Designing a minibinder for a DUF86 domain-containing protein

A tryptophan on a helix marks this site on the target, a DUF86 domain-containing protein from Bacteroidota. An isoleucine sits beside it, and charged side chains follow along the helix.

Target sequence: MGIDKDLFRLTHIKDCIEKINKLVTLLNNYERFESHWIEQDALIRNFEIIGEASSHISDNLKTKYPEVVWKEMKAMRNFMTHEYFGLQLDTIWETAVNDIPVLEKQIIEIINDLS

The starting minibinder, 93 residues long: SKERIRKELKAIELKSEFRESIERFLAGEITPREFVKKARDILLADDSLEPEVAELIFEIHDAAVEHALEDGSLDVEKFKERVREAYEKLLNQ

Structure prediction before any mutation:
């Protein structure tokens, strides 16, 4: 019962990761990211969806995969739009380039284990 | 219950905010960037938003990416066409 909901949430997270990877590839570098507000919004939106989806993953699953940074995923919504009025563009870009590939491998492994 | 009524009132409020933001954008009162950000804020405000309204917001955000130009600007006229389509759907709900 809870596994079906977890698998649905993980699949949604995986879809967001794929969109982030496509945007990073399209942008190619930080300087284009910094000047391309439409893709900035798209990256932020996908991170926020990941954060929301991860908040609904069961505690049982989280304890089975403790190497995954569930707390940081859950907090992604707040990190991307924290600050009083500004975007933290360098943090957003670093997360997309450095952290998302690690998360992708972890999420795919979990989905395969549950399937 | 009090929680259910509060969620229903919030959903009505968010739908109204979305409708008004579309109207302001189509009237030229706010920029595409301001509109896209407002729609994102509405989508993520809380979980009370009607699924049909959320889907229209997703369609608008997808349209912005589809009509983004290489220099980082937006094809505003094509984007407006997609926003008008979403607006018609919203009004017919």
């Amino acid at each position: 019962m809870g596994i079906d909901k977890d698998l649905f949430r993980l699949t949604h997270i995986k879809d967001c990761i794929e969109k982030i990877n496509k945007l990073v590839t399209l942008l190619n570098n930080y300087e284009r990211f910094e000047s391309h507000w439409i893709e900035q919004d798209a990256l932020i939106r996908n991170f926020e969806i990941i954060g929301e989806a991860s908040s609904h993953i069961s505690d049982n699953l989280k304890t089975k995969y403790p190497e995954v940074v569930w707390k940081e995923m859950k907090a992604m919504r707040n990190f991307m739009t924290h600050e009083y009025f500004g975007l933290q563009l360098d943090t957003i870009w670093e997360t997309a380039v450095n952290d998302i590939p690690v998360l992708e491998k972890q999420i795919i492994e979990i989905i395969n284990d549950l399937s | 219950s009090k929680e259910r009524i509060r969620k229903e009132l919030k959903a009505i409020e968010l739908k109204s905010e979305f409708r008004e933001s579309i109207e302001r954008f189509l009237a030229g009162e706010i920029t595409p960037r301001e509109f896209v950000k407002k729609a994102r804020d509405i989508l993520l405000a809380d979980d009370s938003l009607e699924p049909e309204v959320a889907e229209l917001i997703f369609e608008i955000h997808d349209a912005a990416v589809e009509h983004a130009l290489e220099d980082g600007s937006l094809d505003v006229e094509k984007f407006k066409e997609r926003v008008r389509e979403a607006y018609e759907k919203l009004l017919n709900q």

All structures and outcomes here were computed, not measured, so every verdict on binding is a prediction.

On the binder's second helix, P32, R33 and V36 lay against target W37, R40 formed salt bridges with target D41 and E48, and L44 met target E48 and R77. H61, on the third helix, hydrogen-bonded to target R45, and the following loop covered target H36 and I38. Each step mutated the binder that was then the running best.

Step 1, R33V/D71G, was predicted to be very harmful. Binder R33 had rested on target W37 while D71 grazed target H36, and the variant could not be placed reliably. Valine's shorter reach or a loop loosened by glycine might have been responsible.

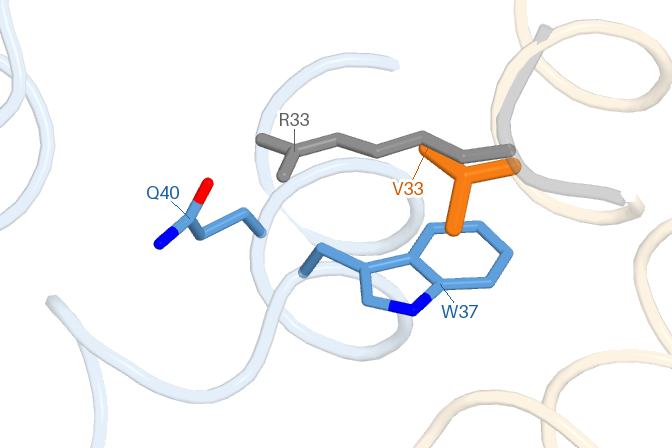
R33V is overlaid on the earlier pose near target W37 and Q40, with the old side chain gray, the new one orange and target residues blue. These views use one predicted model apiece and draw its polar contacts as dashes; the description keeps to bonds found in a majority of the models.

Step 2 combined R33F/R40G/V65I/D71P, and the prediction was again one of severe harm. No dependable complex emerged. Glycine removed the side chain that paired with target D41 and E48, a plausible cost, though one inseparable from the other mutations.

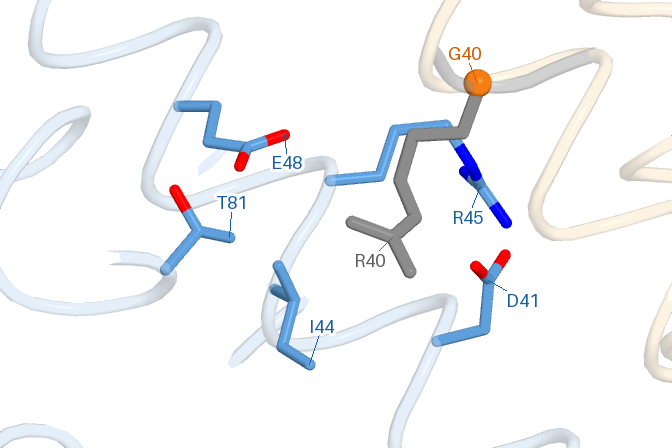
R40G is overlaid on the earlier pose near target D41, R45 and E48.

Step 3, F58N, was predicted to be helpful and became the running best. The phenylalanine, on the binder's third helix, had only brushed target I49, and asparagine made no lasting contact. Replacing a poorly buried ring with a polar group may have suited this edge, but the contacts did not establish why.

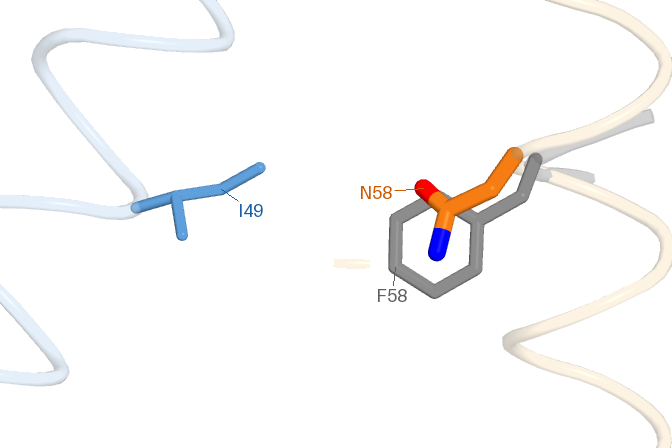
F58N is shown beside target I49.

In step 4, R33I/V36H/H61Q/S73L came out as very harmful in the model, with no credible bound arrangement. Binder V36 had fitted against target W37 and D41, where histidine may have been too bulky. The residues meeting target W37 at position 33 and target R45 at position 61 also changed, leaving the cause open.

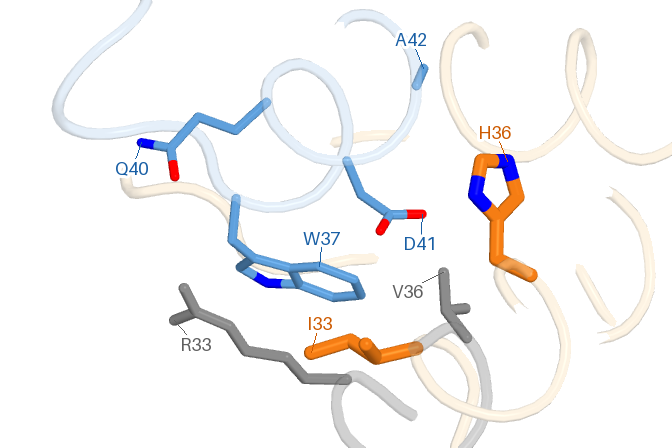
V36H and R33I are shown with target W37, Q40 and D41.

Step 5, H61Y/A68N/E70W/G72I, was predicted to do great harm. In the binder's loop, A68 had touched target I38, E70 and G72 had made backbone hydrogen bonds to target H36, and E70 had paired with target R32. Larger side chains could have distorted this loop or crowded target R45, but there was no trustworthy complex to inspect.

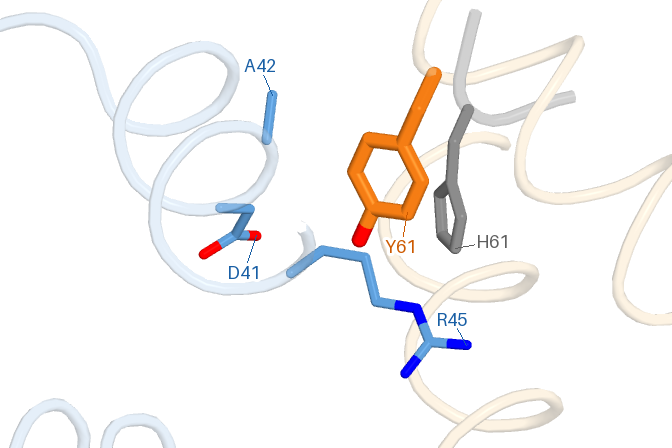
H61Y is shown with target D41, A42 and R45.

Step 6 made the single mutation L74E, predicted to be very harmful. The loop leucine had lain against target I38, and the variant had no convincing placement. A carboxylate is costly to bury against a hydrocarbon side chain, which probably explains the loss.

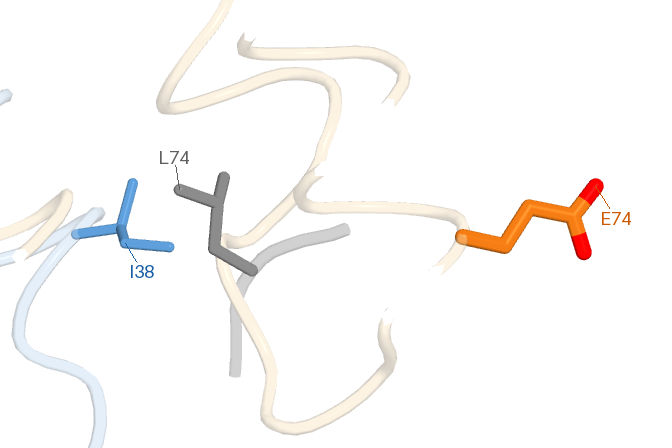
L74E is overlaid on the earlier pose beside target I38.

For step 7, P32Y/V36L, the predicted effect was harmful. Tyrosine kept proline's contact with target W37, but leucine only skimmed that ring and lost valine's contact with target D41. Binder N58 and D62 gained polar interactions with target R45 as R40 moved off it, suggesting that the added bulk shifted the fit.

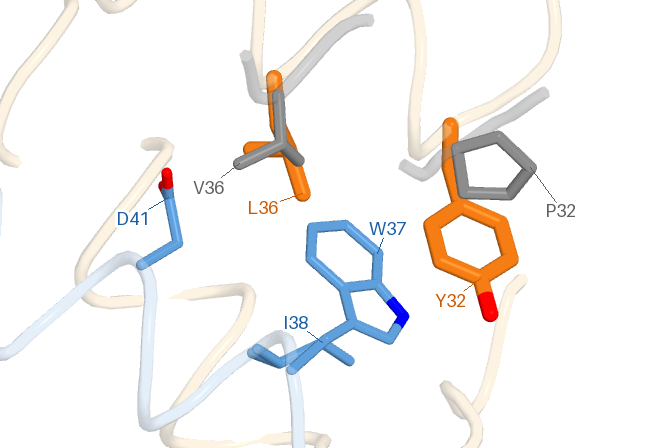
V36L and P32Y are shown with target W37, I38 and D41.

Step 8, R40M, was predicted to be strongly harmful. Methionine still lay along target R45, but the salt bridges to target D41 and E48 disappeared. Since a long neutral chain was no substitute, the positive charge was probably what mattered.

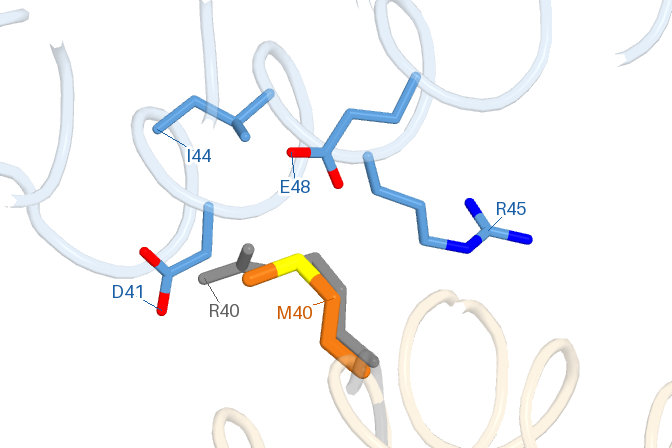
R40M is shown among target D41, I44, R45 and E48.

Step 9 paired H61F/L74F, which the model found very harmful and could not position with confidence. Phenylalanine could not reproduce histidine's hydrogen bond to target R45, and a rigid ring may have fitted target I38 less well than leucine. Either could have contributed.

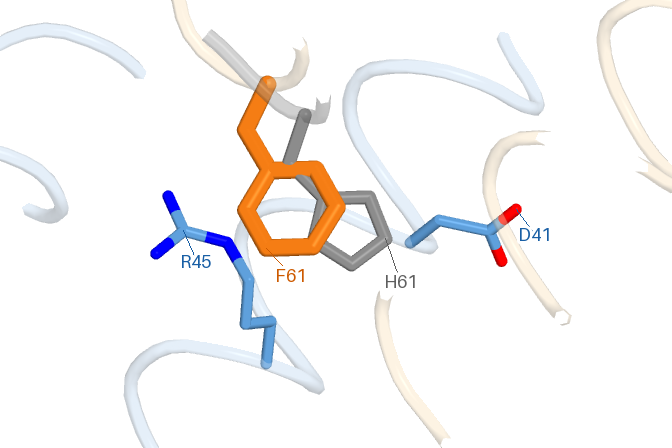
H61F is shown with target D41 and R45.

With R33E/D71E, step 10 also brought a prediction of severe harm. Binder R33 had covered part of target W37, and D71 had been at the fringe of target H36. The variant gave no reliable complex, and those earlier contacts did not explain so large a loss.

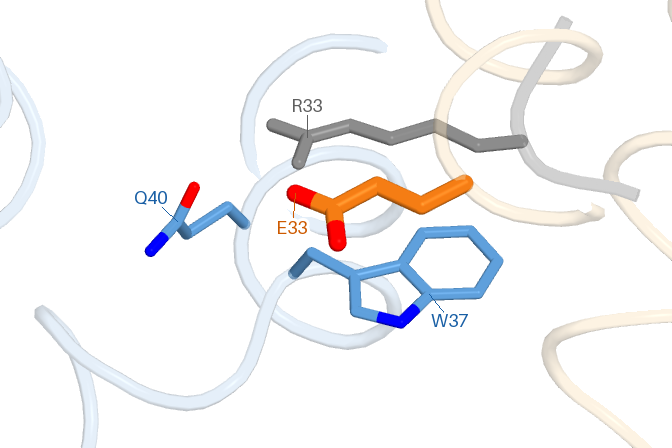
R33E is shown beside target W37 and Q40.

Step 11, R33K/L74I, was predicted to be harmful. Lysine still met target W37 and isoleucine still met target I38, while binder N58 and D62 gained polar interactions with target R45. The contacts offered no clear cause, though subtler differences in shape may have counted.

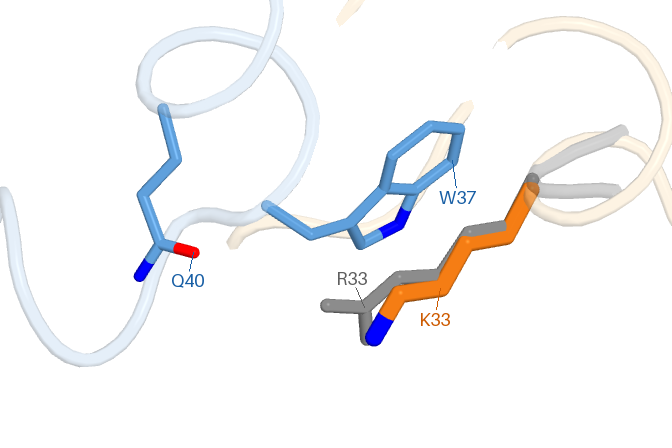
R33K is shown beside target W37 and Q40.

Step 12, A39L/D41E/N58H/H61N, was predicted to be harmless but brought no gain and was not kept. Binder N61 stayed against target R45 without histidine's hydrogen bond, H58 brushed target I49, and binder positions 39 and 41 made no steady contact. That hydrogen bond therefore looked dispensable here.

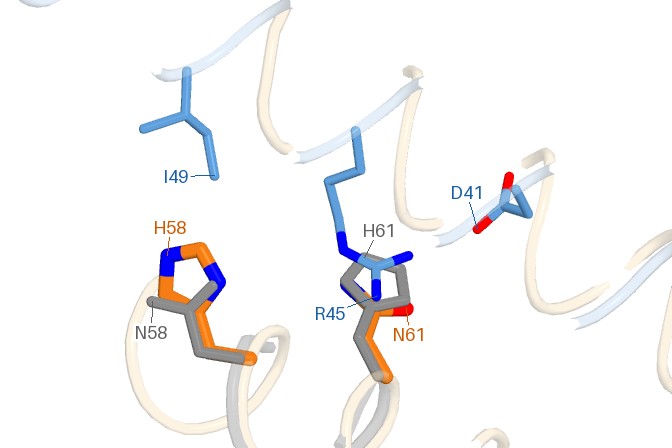
H61N and N58H are shown with target D41, R45 and I49.

Step 13 introduced D41E/L44F/H61S/D75N, which was predicted to be helpful and was carried forward. Binder F44 lost leucine's backbone hydrogen bond to target R77 but reached target I49 as well as E48. S61 kept a hydrogen bond to target R45, which also gained packing from binder L43, a hydrogen bond from N58 and a salt bridge from D62. Binder E41 and N75 stayed off the target. The broader ring and smaller serine may have let the helices settle closer, though neither was tested alone.

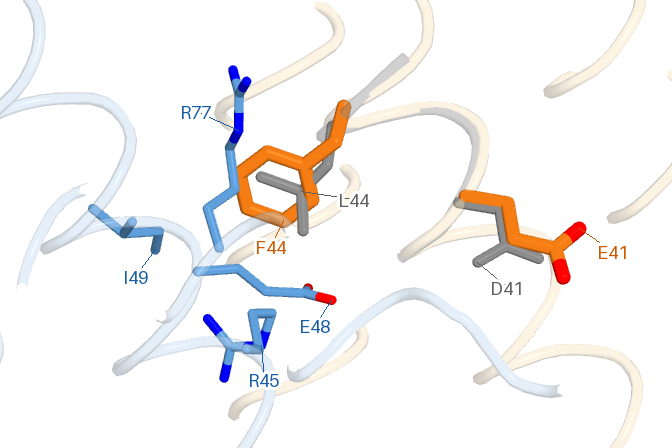
L44F and D41E are shown with target R45, E48, I49 and R77.

Step 14, R33E alone, was neutral in the prediction and was not kept. Glutamate lay on target W37 as arginine had, although binder G72 lost its backbone hydrogen bond to target H36. The contact with the ring apparently needed no positive charge. This cast suspicion on D71E in step 10, but the surrounding design had changed since then.

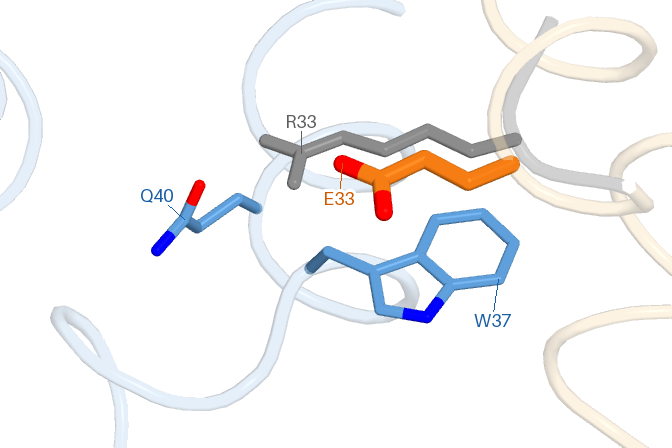
R33E is shown with target W37 and Q40.

In step 15, A39L/E50L was predicted to help, giving a new running best. Neither binder position, in the second helix and the loop after it, held a target contact before or after, and S61 lost its hydrogen bond to target R45. The contacts did not explain the gain; better packing within the binder is one possibility.

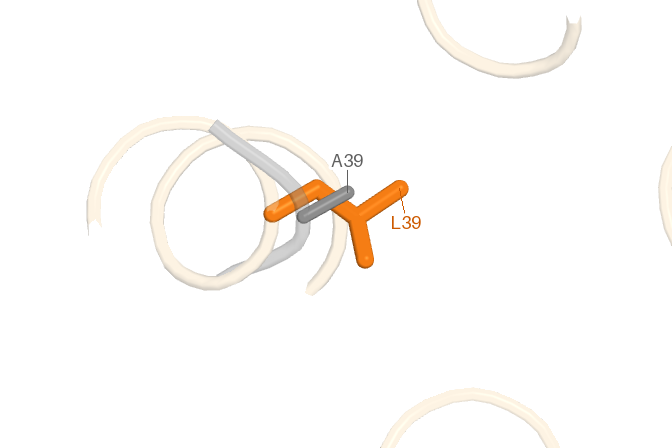
A39L is shown with no target residue close enough to draw.

Step 16, L14N/R33E/F44D/D71E, was predicted to be very harmful, leaving no well-defined complex. Aspartate replaced the ring that had covered target E48 and I49, plausibly trading packing for charge repulsion. However, the pair from step 10 was also present, and L14N could have weakened the binder's fold.

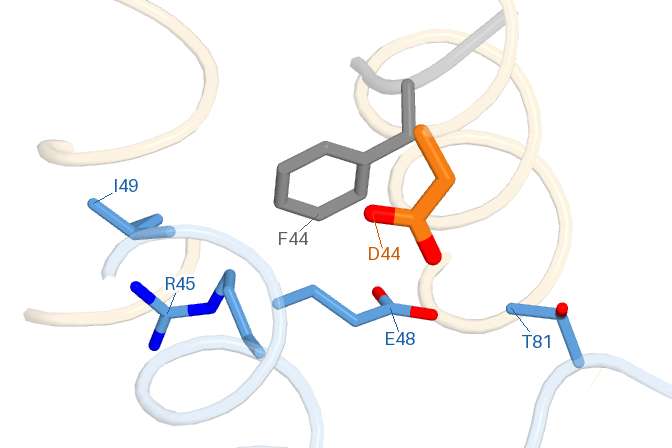
F44D is overlaid on the earlier pose near target R45, E48 and I49.

Step 17, R4E/Y87K, appeared harmless in the model and left the running best unchanged. These positions, on the binder's first and fourth helices, had no sustained target contact in either form, consistent with that outcome.

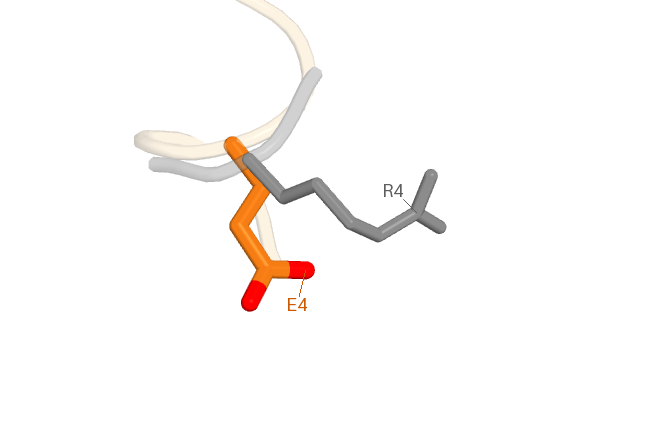
R4E is shown with no target residue close enough to draw.

The best design overall came from step 15. It carried A39L/D41E/L44F/E50L/F58N/H61S/D75N and was predicted to bind far better than the start, with a confidently modelled interface.

Final sequence: SKERIRKELKAIELKSEFRESIERFLAGEITPREFVKKLREILFADDSLLPEVAELINEISDAAVEHALEDGSLNVEKFKERVREAYEKLLNQ

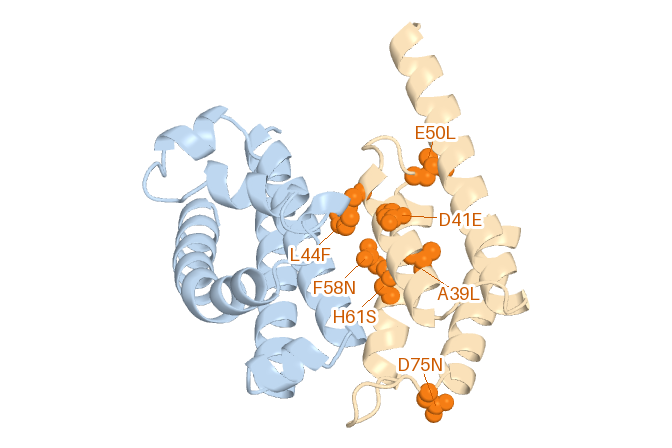
The final complex shows the target in pale blue and the binder in pale orange, with side chains that differ from the start as orange spheres.

The predictions favored arginine at binder position 40, paired with target D41 and lying near E48, and leucine at position 74 against target I38. Single mutations supported both: removing the charge from the first or adding one to the second was very costly. Around target W37 they favored compact P32 and V36, while position 33 accepted arginine or glutamate in a later design.

On evidence from grouped mutations, they also favored phenylalanine at binder position 44 over target E48 and I49, and a small polar residue at 61, with L43, N58 and D62 surrounding target R45. Asparagine at 58 did better than phenylalanine on its own. Binder A68 and the backbone of E70 held the loop against target I38 and H36. The changes to avoid, each seen only alongside others, were added bulk at 32 and 36, phenylalanine or tyrosine at 61, aspartate at 44, and substitutions in the loop from 68 to 73.